The target is purine nucleoside phosphorylase from Acidobacteriota.

Target sequence: MRVVRSDQEAQPKPGVLGDDVYCDALVSRTPNILLVVKTADCVPILLGDAKTGAFAAVHAGWRGTSSSIVGRAMEQLQSEYGTRATDLRAAIGPAANSCCYEVGDDVIKVFKERFAESDRLFTPTREGHARIDLQAANRDQLMLAGVSPDRIHLAPLCTMDRTDLFFSYRREKKLHGRVGRLMSVIGRQ

Starting minibinder sequence: MYKERRPRYPEDPDDGRDGSYYPFVVKFKSKGVKIKEIYFVPFDGFFAAHVAFEPTNREAYRNLLSFLAKLEKNQKKIRKLLEKLLKKIKK

Structure prediction before any mutation:
């Protein structure tokens, strides 16, 4: 999690860029900057609070989803800017969806241990495997944190099903060794 | 201006990561990019979009980021121009 306060904070910090430090979410209130997350099948989430002018960009794979990265981004928005969940709007972008995205027991077990009602996120496929709805999991976390359902824009678009519109890491990584990306961005004036 | 970060998590072979994913910040400027699709998000008070693109090289990628940053400043006018360009690329 990283707070971006200026154009200078958009620059790499010594020893932070590149090698050993990773961040799945950015929060800011700074005008005229653009927060960006890149995905290929993982869930991109954009948050906006027009009341404070605060905003966030979140990358949520299954690990980030299981650790509530979107809930942590909301906590950071609250602590830095006073953002309340009732004032947030959310956009959950195109991602690998429950129609296609299969995971094994290691993932299923983590969700069962962390979330009381996780069974509804899964559709069994074969022994020890199920398809997971990571878009719904993140929507549910936003709602539990107090975001109004009518303020959550969920793109009902599967990157694995709609390769005419999107690139998919799972579908395409083994074809020619290269994969396009989805870039999800948010900013204000 | 942007900052590139990569996830340090062990790579899940099926989660779509190739070691180049990270959130970052960019200032407006754009040139020389391959764009498959742009989806604008109706976020009152914010510029928000999802952009499907093919990374051809690092310079083209930086040009895309600069382009999107420029869109934030001029979003309504530029959105109309991009819709014309997307029709040409898609058609």
């Amino acid at each position: 999690m990283r707070v971006v306060r200026s154009d200078q904070e958009a620059q790499p910090k010594p020893g932070v860029l590149g090698d050993d430090v990773y961040c799945d979410a950015l929060v800011s209130r700074t005008p005229n900057i653009l927060l960006v997350v890149k995905t290929a099948d993982c869930v991109p989430i954009l948050l906006g609070d027009a009341k404070t002018g605060a905003f966030a960009a979140v990358h949520a794979g299954w690990r980030g989803t299981s650790s509530s990265i979107v809930g942590r981004a909301m906590e950071q928005l609250q602590s830095e800017y006073g953002t309340r969940a009732t004032d947030l709007r959310a956009a959950i972008g195109p991602a690998a969806n429950s129609c296609c995205y299969e995971v094994g027991d290691d993932v299923i077990k983590v969700f069962k241990e962390r979330f009381a009602e996780s069974d509804r996120l899964f559709t069994p496929t074969r022994e020890g495997h199920a398809r997971i709805d990571l878009q719904a999991a993140n929507r549910d976390q936003l709602m539990l944190a107090g975001v109004s359902p009518d303020r959550i824009h969920l793109a009902p678009l599967c990157t694995m099903d709609r390769t005419d519109l999107f690139f998919s890491y799972r579908r395409e990584k083994k074809l020619h060794g290269r994969v396009g990306r989805l870039m999800s961005v948010i900013g204000r004036q | 201006m942007y900052k590139e970060r990569r996830p340090r998590y062990p790579e899940d072979p099926d989660d779509g990561r190739d070691g180049s994913y990270y959130p970052f910040v960019v200032k407006f400027k754009s040139k020389g990019v391959k764009i498959k699709e742009i989806y604008f998000v109706p976020f009152d008070g914010f510029f928000a979009a999802h952009v499907a693109f093919e990374p051809t090289n690092r310079e083209a990628y930086r040009n895309l980021l600069s382009f999107l940053a420029k869109l934030e400043k001029n979003q309504k006018k530029i959105r109309k121009l991009l819709e014309k360009l997307l029709k040409k690329i898609k058609k």

Every structure and outcome here is a computed prediction, not a laboratory measurement.

## Mutant 1

What Arg17Tyr + Asp18Asn produces is essentially unaltered predicted binding. The binder loop gives up a backbone hydrogen bond to target Tyr169 and a salt bridge to target Arg181, which suggests that neither is essential. The starting design remains the running best.

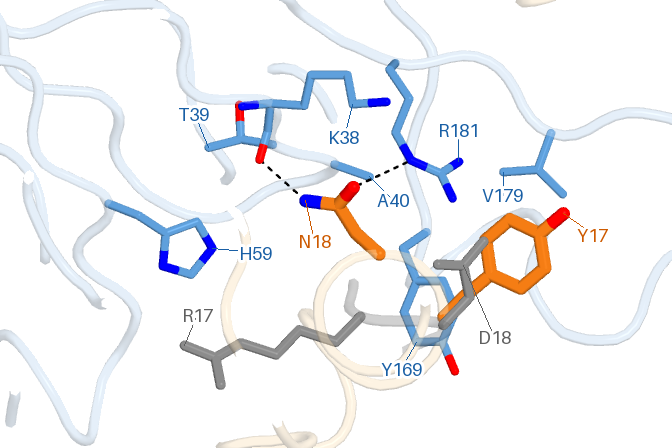
Arg17Tyr + Asp18Asn near target Tyr169 and Arg181, with old side chains gray, new ones orange and target residues blue. In every panel, a dashed line is a polar contact in that particular model; the text goes by what most predictions agree on, which may be fewer bonds.

## Mutant 2

As far as predicted binding goes, Arg5Gln + Asp15Glu is neutral. Binder Arg5 rests against target Cys23, while binder Asp15 grazes target Ala40, Cys42 and Tyr101. Neither replacement finds a lasting partner, so these loop contacts also appear dispensable.

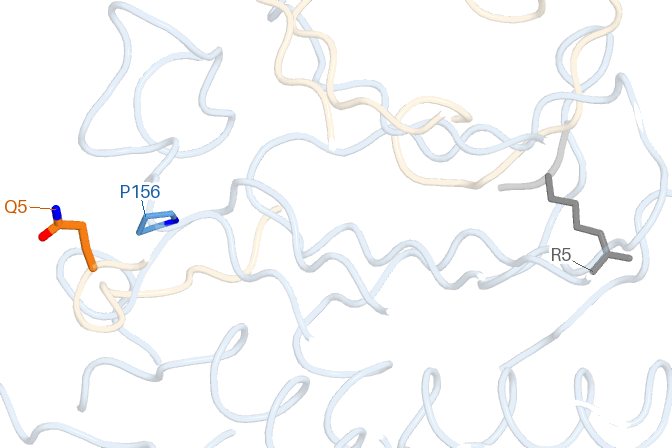
Arg5Gln near target Pro156, with the old binder superimposed on the new pose.

## Mutant 3

The Phe46Ile mutant is predicted to bind less avidly than the running best. Binder Phe46 reaches from a loop into a pocket that includes target Ala50, Ala54, Phe55 and Ile186. With isoleucine, the binder cannot be placed reliably. Hydrophobicity alone seems insufficient where a broad, flat ring fits.

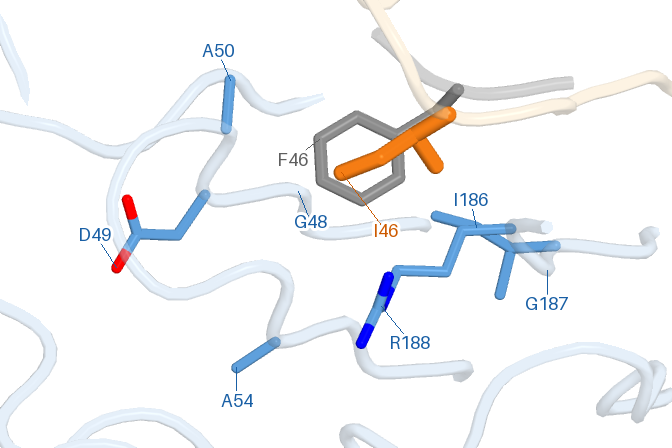
Phe46Ile beside target Ala50, Ala54, Ile186 and Arg188.

## Mutant 4

With Gly45Lys + Phe46Val, the binder is expected to bind less strongly. Lysine replaces a glycine that skims target Arg188, valine replaces the pocket-filling ring, and the placement is again uncertain. This agrees with a need for phenylalanine, although lysine may share the blame.

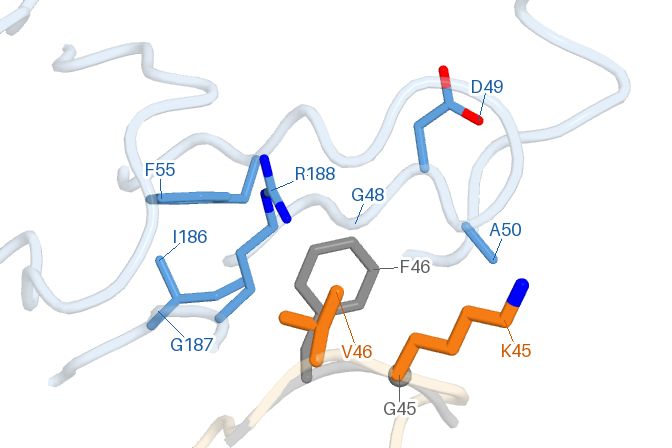
Gly45Lys + Phe46Val beside target Phe55, Ile186 and Arg188.

## Mutant 5

In the prediction, Gly19Phe + Tyr61Glu renders the binder stickier toward the target. On the binder helix, Glu61 keeps tyrosine's contacts with target Lys38 and Met183 and adds a salt bridge to the lysine. The binder resettles, bringing its Leu68 against target Val185.

Binder position 19 has no lasting contact before or after, so the charge pair is the more plausible cause, though it is not isolated. Both mutations are carried forward.

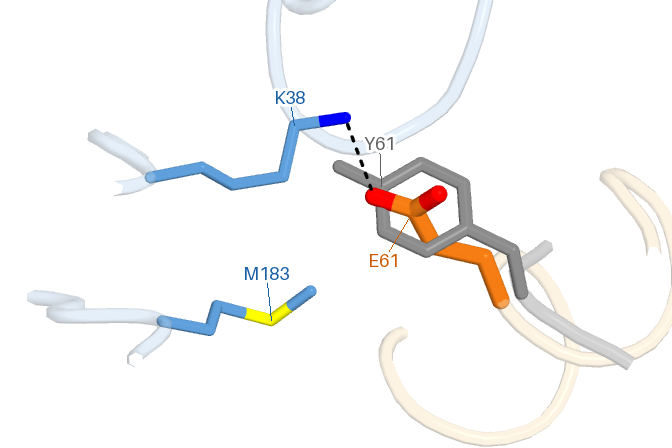
Tyr61Glu beside target Lys38 and Met183.

## Mutant 6

The predicted effect of Tyr39Phe is that binding gets neither stronger nor weaker. On the binder's second strand, the ring still lies against target Leu157 and Phe166 and now also meets Leu165. The hydroxyl appears unnecessary on this nonpolar patch. The running best keeps tyrosine.

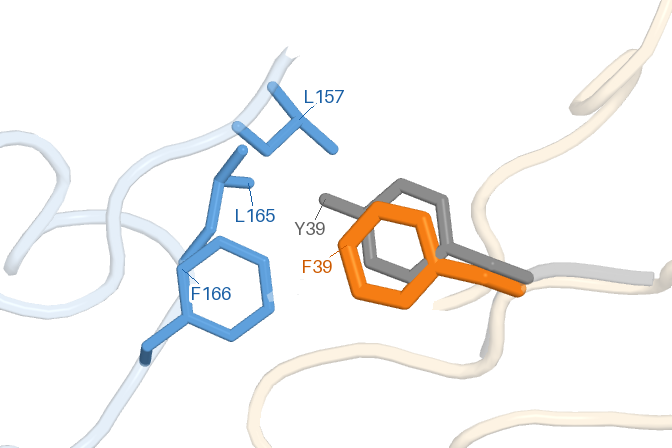
Tyr39Phe beside target Leu157, Leu165 and Phe166.

## Mutant 7

What Gly16Met + Phe43Asp produces is far weaker predicted binding. Binder Phe43 nestles among target residues including Leu46, Leu47, Ala91 and Ile186, whereas aspartate only brushes target Arg89. Binder position 16 stays out of steady contact. The likely cost is the exchange of a buried ring for a small carboxylate that prefers water.

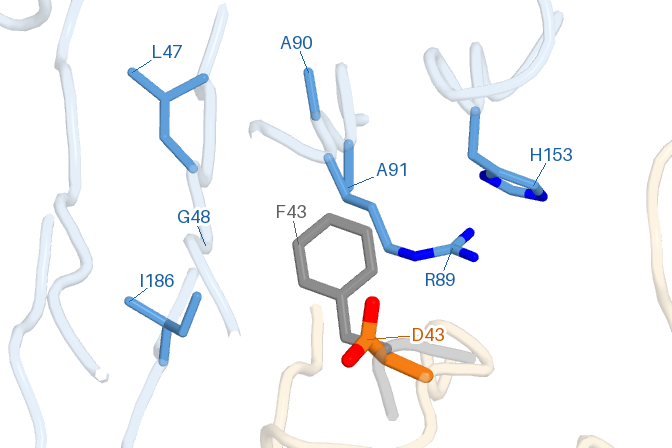
Phe43Asp beside target Leu47, Arg89, Ala91 and Ile186.

## Mutant 8

As far as modelled binding goes, Glu72Leu is beneficial. The binder's helical glutamate touches target Leu34 and Gly187 and hydrogen-bonds to the backbone of Arg188. Leucine forfeits that bond but spreads its packing to target Asn32, Ile33 and Arg188, while the backbone bond to Gln189 persists. Broader packing without a charge to desolvate probably outweighs the loss. Leu72 joins the running best.

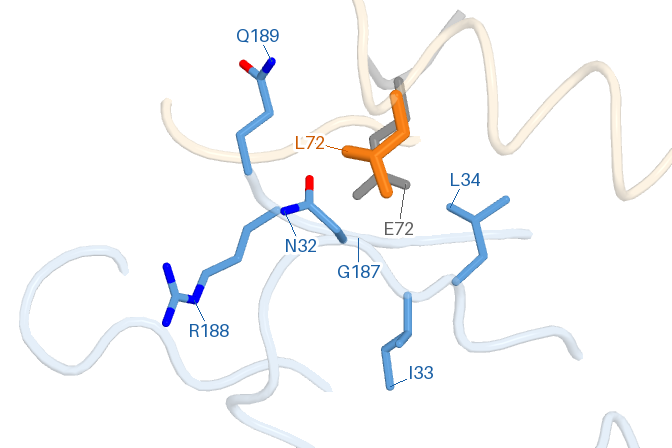
Glu72Leu beside target Asn32, Ile33, Leu34 and Arg188.

## Mutant 9

The Ala49Gly mutant is expected to bind less avidly than the running best. This residue of the binder's third strand keeps its backbone hydrogen bond to target Val185, but binder Glu61 and Leu68 lose touch with target Met183 and Val185, respectively. Glycine's flexibility may loosen the strand and unsettle the helix.

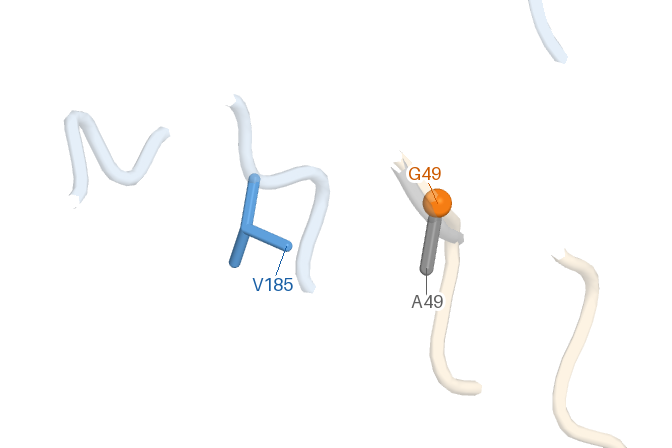
Ala49Gly beside target Val185.

## Mutant 10

With Val51Ala, the binder is predicted to bind about as strongly. Further along the same strand, the backbone hydrogen bond to target Met183 survives the trimming. The main chain seems to matter more here than valine's branches. The running best is unchanged.

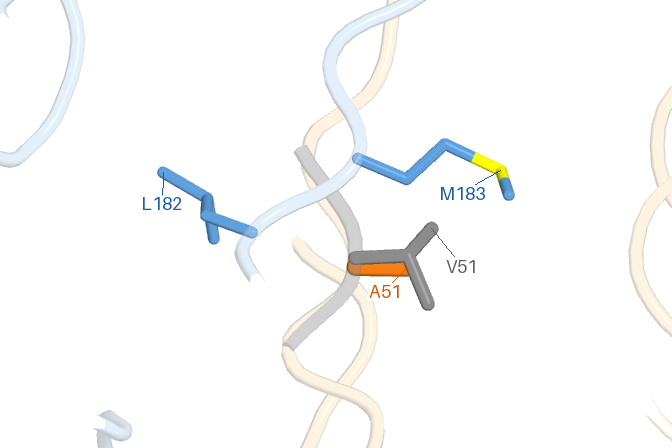
Val51Ala beside target Leu182 and Met183.

## Mutant 11

As modelled, Tyr21Glu + Asp44Asn leaves the binder no more or less sticky. Binder loop position 21 has no persistent partner with either side chain, and position 44 loses only a glancing contact with target Ala50. Such peripheral sites appear tolerant of charge changes. Neither mutation is kept.

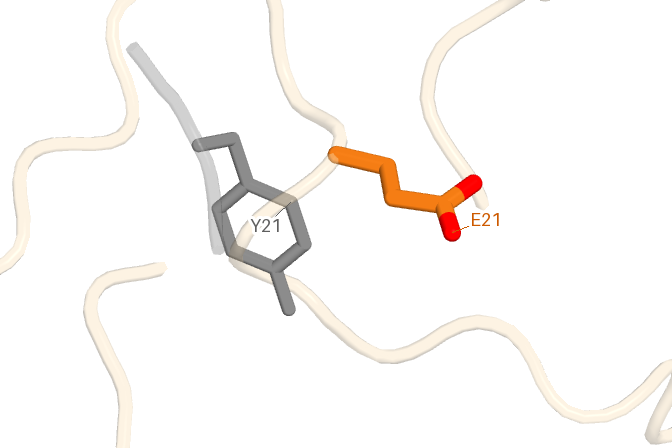
Tyr21Glu, with the old binder superimposed on the new pose and no target residue near enough to draw.

## Mutant 12

The expected effect of Glu61Tyr + Lys76Met is that binding gets weaker. The restored tyrosine still meets target Lys38 and Met183 but cannot form the salt bridge, and binder Met76 loses lysine's contact with target Gln189. This supports the value of the charge pair, though either helix mutation could contribute.

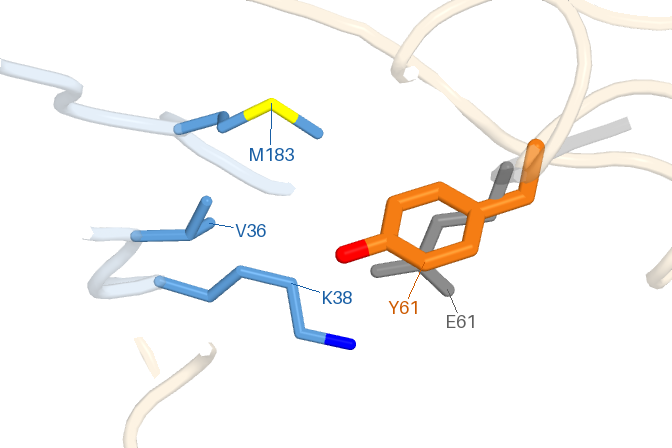
Glu61Tyr beside target Val36, Lys38 and Met183.

## Mutant 13

What Phe53Met + Glu54Asp produces is tighter predicted binding. On the binder's third strand, Met53 preserves phenylalanine's contacts with target Lys38, Arg181 and Met183. Binder Asp54 retains the salt bridge to target Arg178 and the contact with Phe167, and adds Gly180.

As the binder repositions, its Asp15 gains a salt bridge and a backbone hydrogen bond to target Arg162, and its Arg17 meets target Leu165, while some packing elsewhere lapses. A flexible side chain next to a shorter acid may allow better seating, but their shares cannot be separated. Both are carried forward.

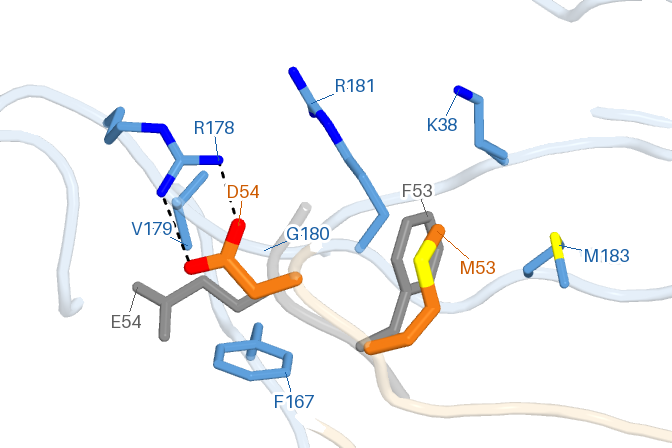
Phe53Met + Glu54Asp beside target Lys38, Phe167, Arg178, Arg181 and Met183.

## Mutant 14

As far as predicted binding goes, Lys34Glu + Phe47Leu is severely detrimental. Binder Leu47 keeps the backbone hydrogen bond to target Gly187 but loses the ring's contacts with target Leu34 and Val185. Binder Glu34 loses lysine's contact with target Phe167, and the loop's links to target Arg162 and Leu165 disappear. Lost nonpolar packing at either mutated site could be responsible.

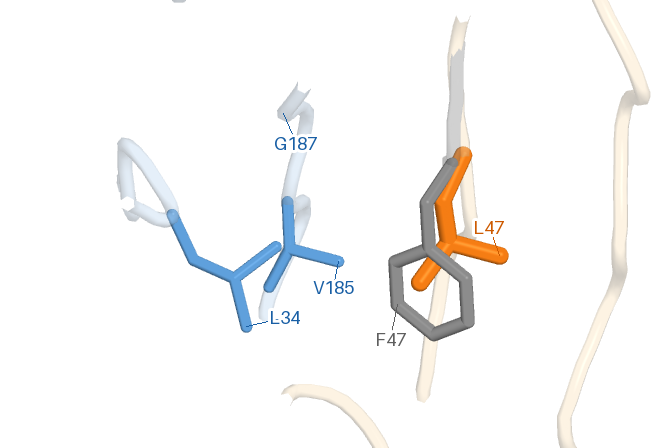
Phe47Leu beside target Leu34, Val185 and Gly187.

## Mutant 15

The Tyr39Ile + Met53Tyr mutant is predicted to bind less avidly than the running best. Binder Ile39 maintains the contact with target Phe166, whereas binder Tyr53 keeps target Arg181 and Met183 but loses Lys38. The loop again lets go of target Arg162 and Leu165. The contacts point toward position 53, without proving it responsible.

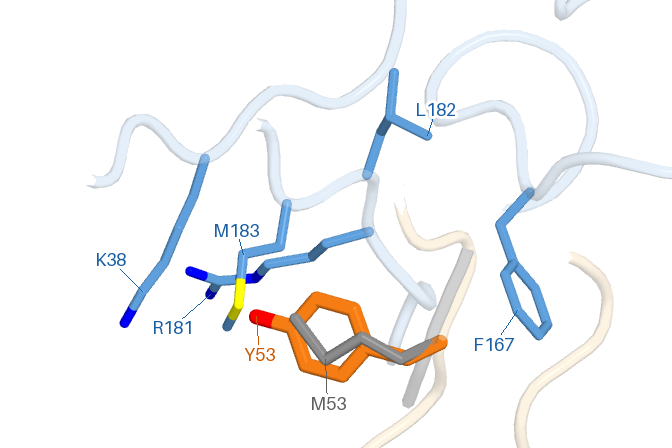
Met53Tyr in the double mutant, beside target Lys38, Arg181 and Met183.

## Mutant 16

With Met53Tyr alone, the binder is expected to bind less strongly. The same contacts with target Lys38, Arg162 and Leu165 vanish, so this mutation suffices for a decline. A rigid, hydroxyl-bearing ring probably adapts to the site less readily than methionine, which stays.

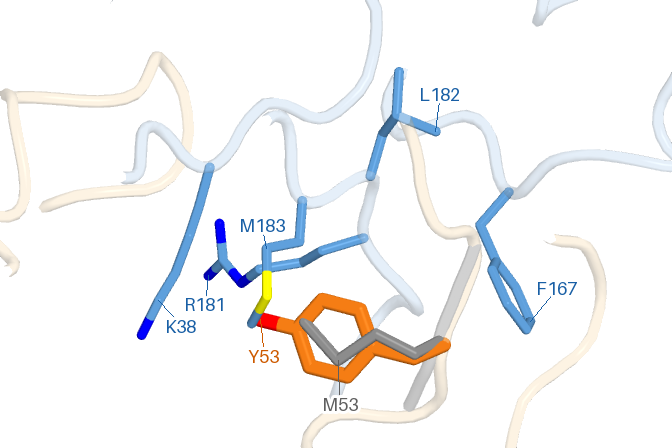
Met53Tyr alone, beside target Lys38, Arg181 and Met183.

## Mutant 17

In the prediction, Phe47Leu + His50Gln renders the binder far less sticky. Binder Leu47 again fails to engage target Leu34 and Val185. Binder Gln50 preserves histidine's hydrogen bond to target Ser184 but not its contacts with Pro94 and Leu182. Both mutants containing Phe47Leu suffer large losses, which implicates the ring, although neither tests it alone.

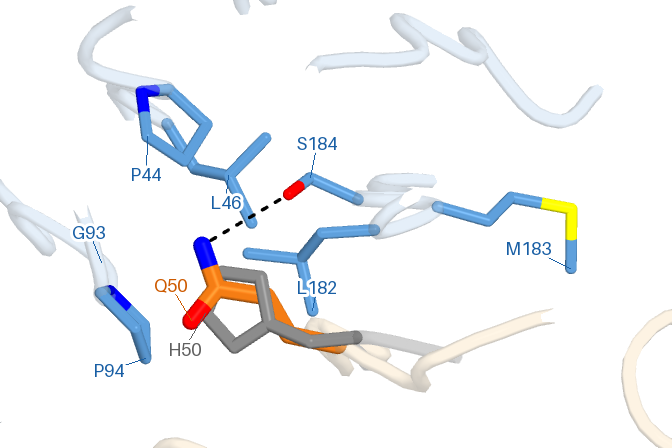
His50Gln beside target Pro94, Leu182 and Ser184.

## The resulting design

The overall best carries Gly19Phe + Phe53Met + Glu54Asp + Tyr61Glu + Glu72Leu. It is predicted to bind far better than the starting design, and its interface is modelled with confidence.

Final sequence: MYKERRPRYPEDPDDGRDFSYYPFVVKFKSKGVKIKEIYFVPFDGFFAAHVAMDPTNREAERNLLSFLAKLLKNQKKIRKLLEKLLKKIKK

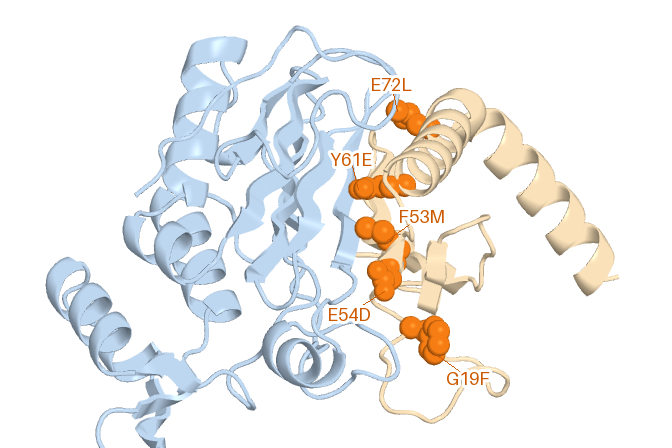
The final complex, with the target pale blue, the binder pale orange and side chains that differ from the start as orange spheres.

## What the target wants

The predictions favor a binder strand whose positions 47, 49, 51 and 53 pair through the backbone with target Gly187, Val185, Met183 and Arg181. Phenylalanines at binder positions 43, 46 and 47 appear to supply the hydrophobic anchors, with the most direct evidence at 46. The favored design also has methionine at 53, aspartate at 54 facing target Arg178, glutamate at 61 facing target Lys38, and leucine at 72 against target Ile33 and Leu34.

The predictions tolerate several peripheral loop changes in the binder, as well as phenylalanine at 39 and alanine at 51. They argue against smaller or charged replacements for the aromatic anchors, glycine at 49 and tyrosine at 53, even where the backbone hydrogen bonds survive.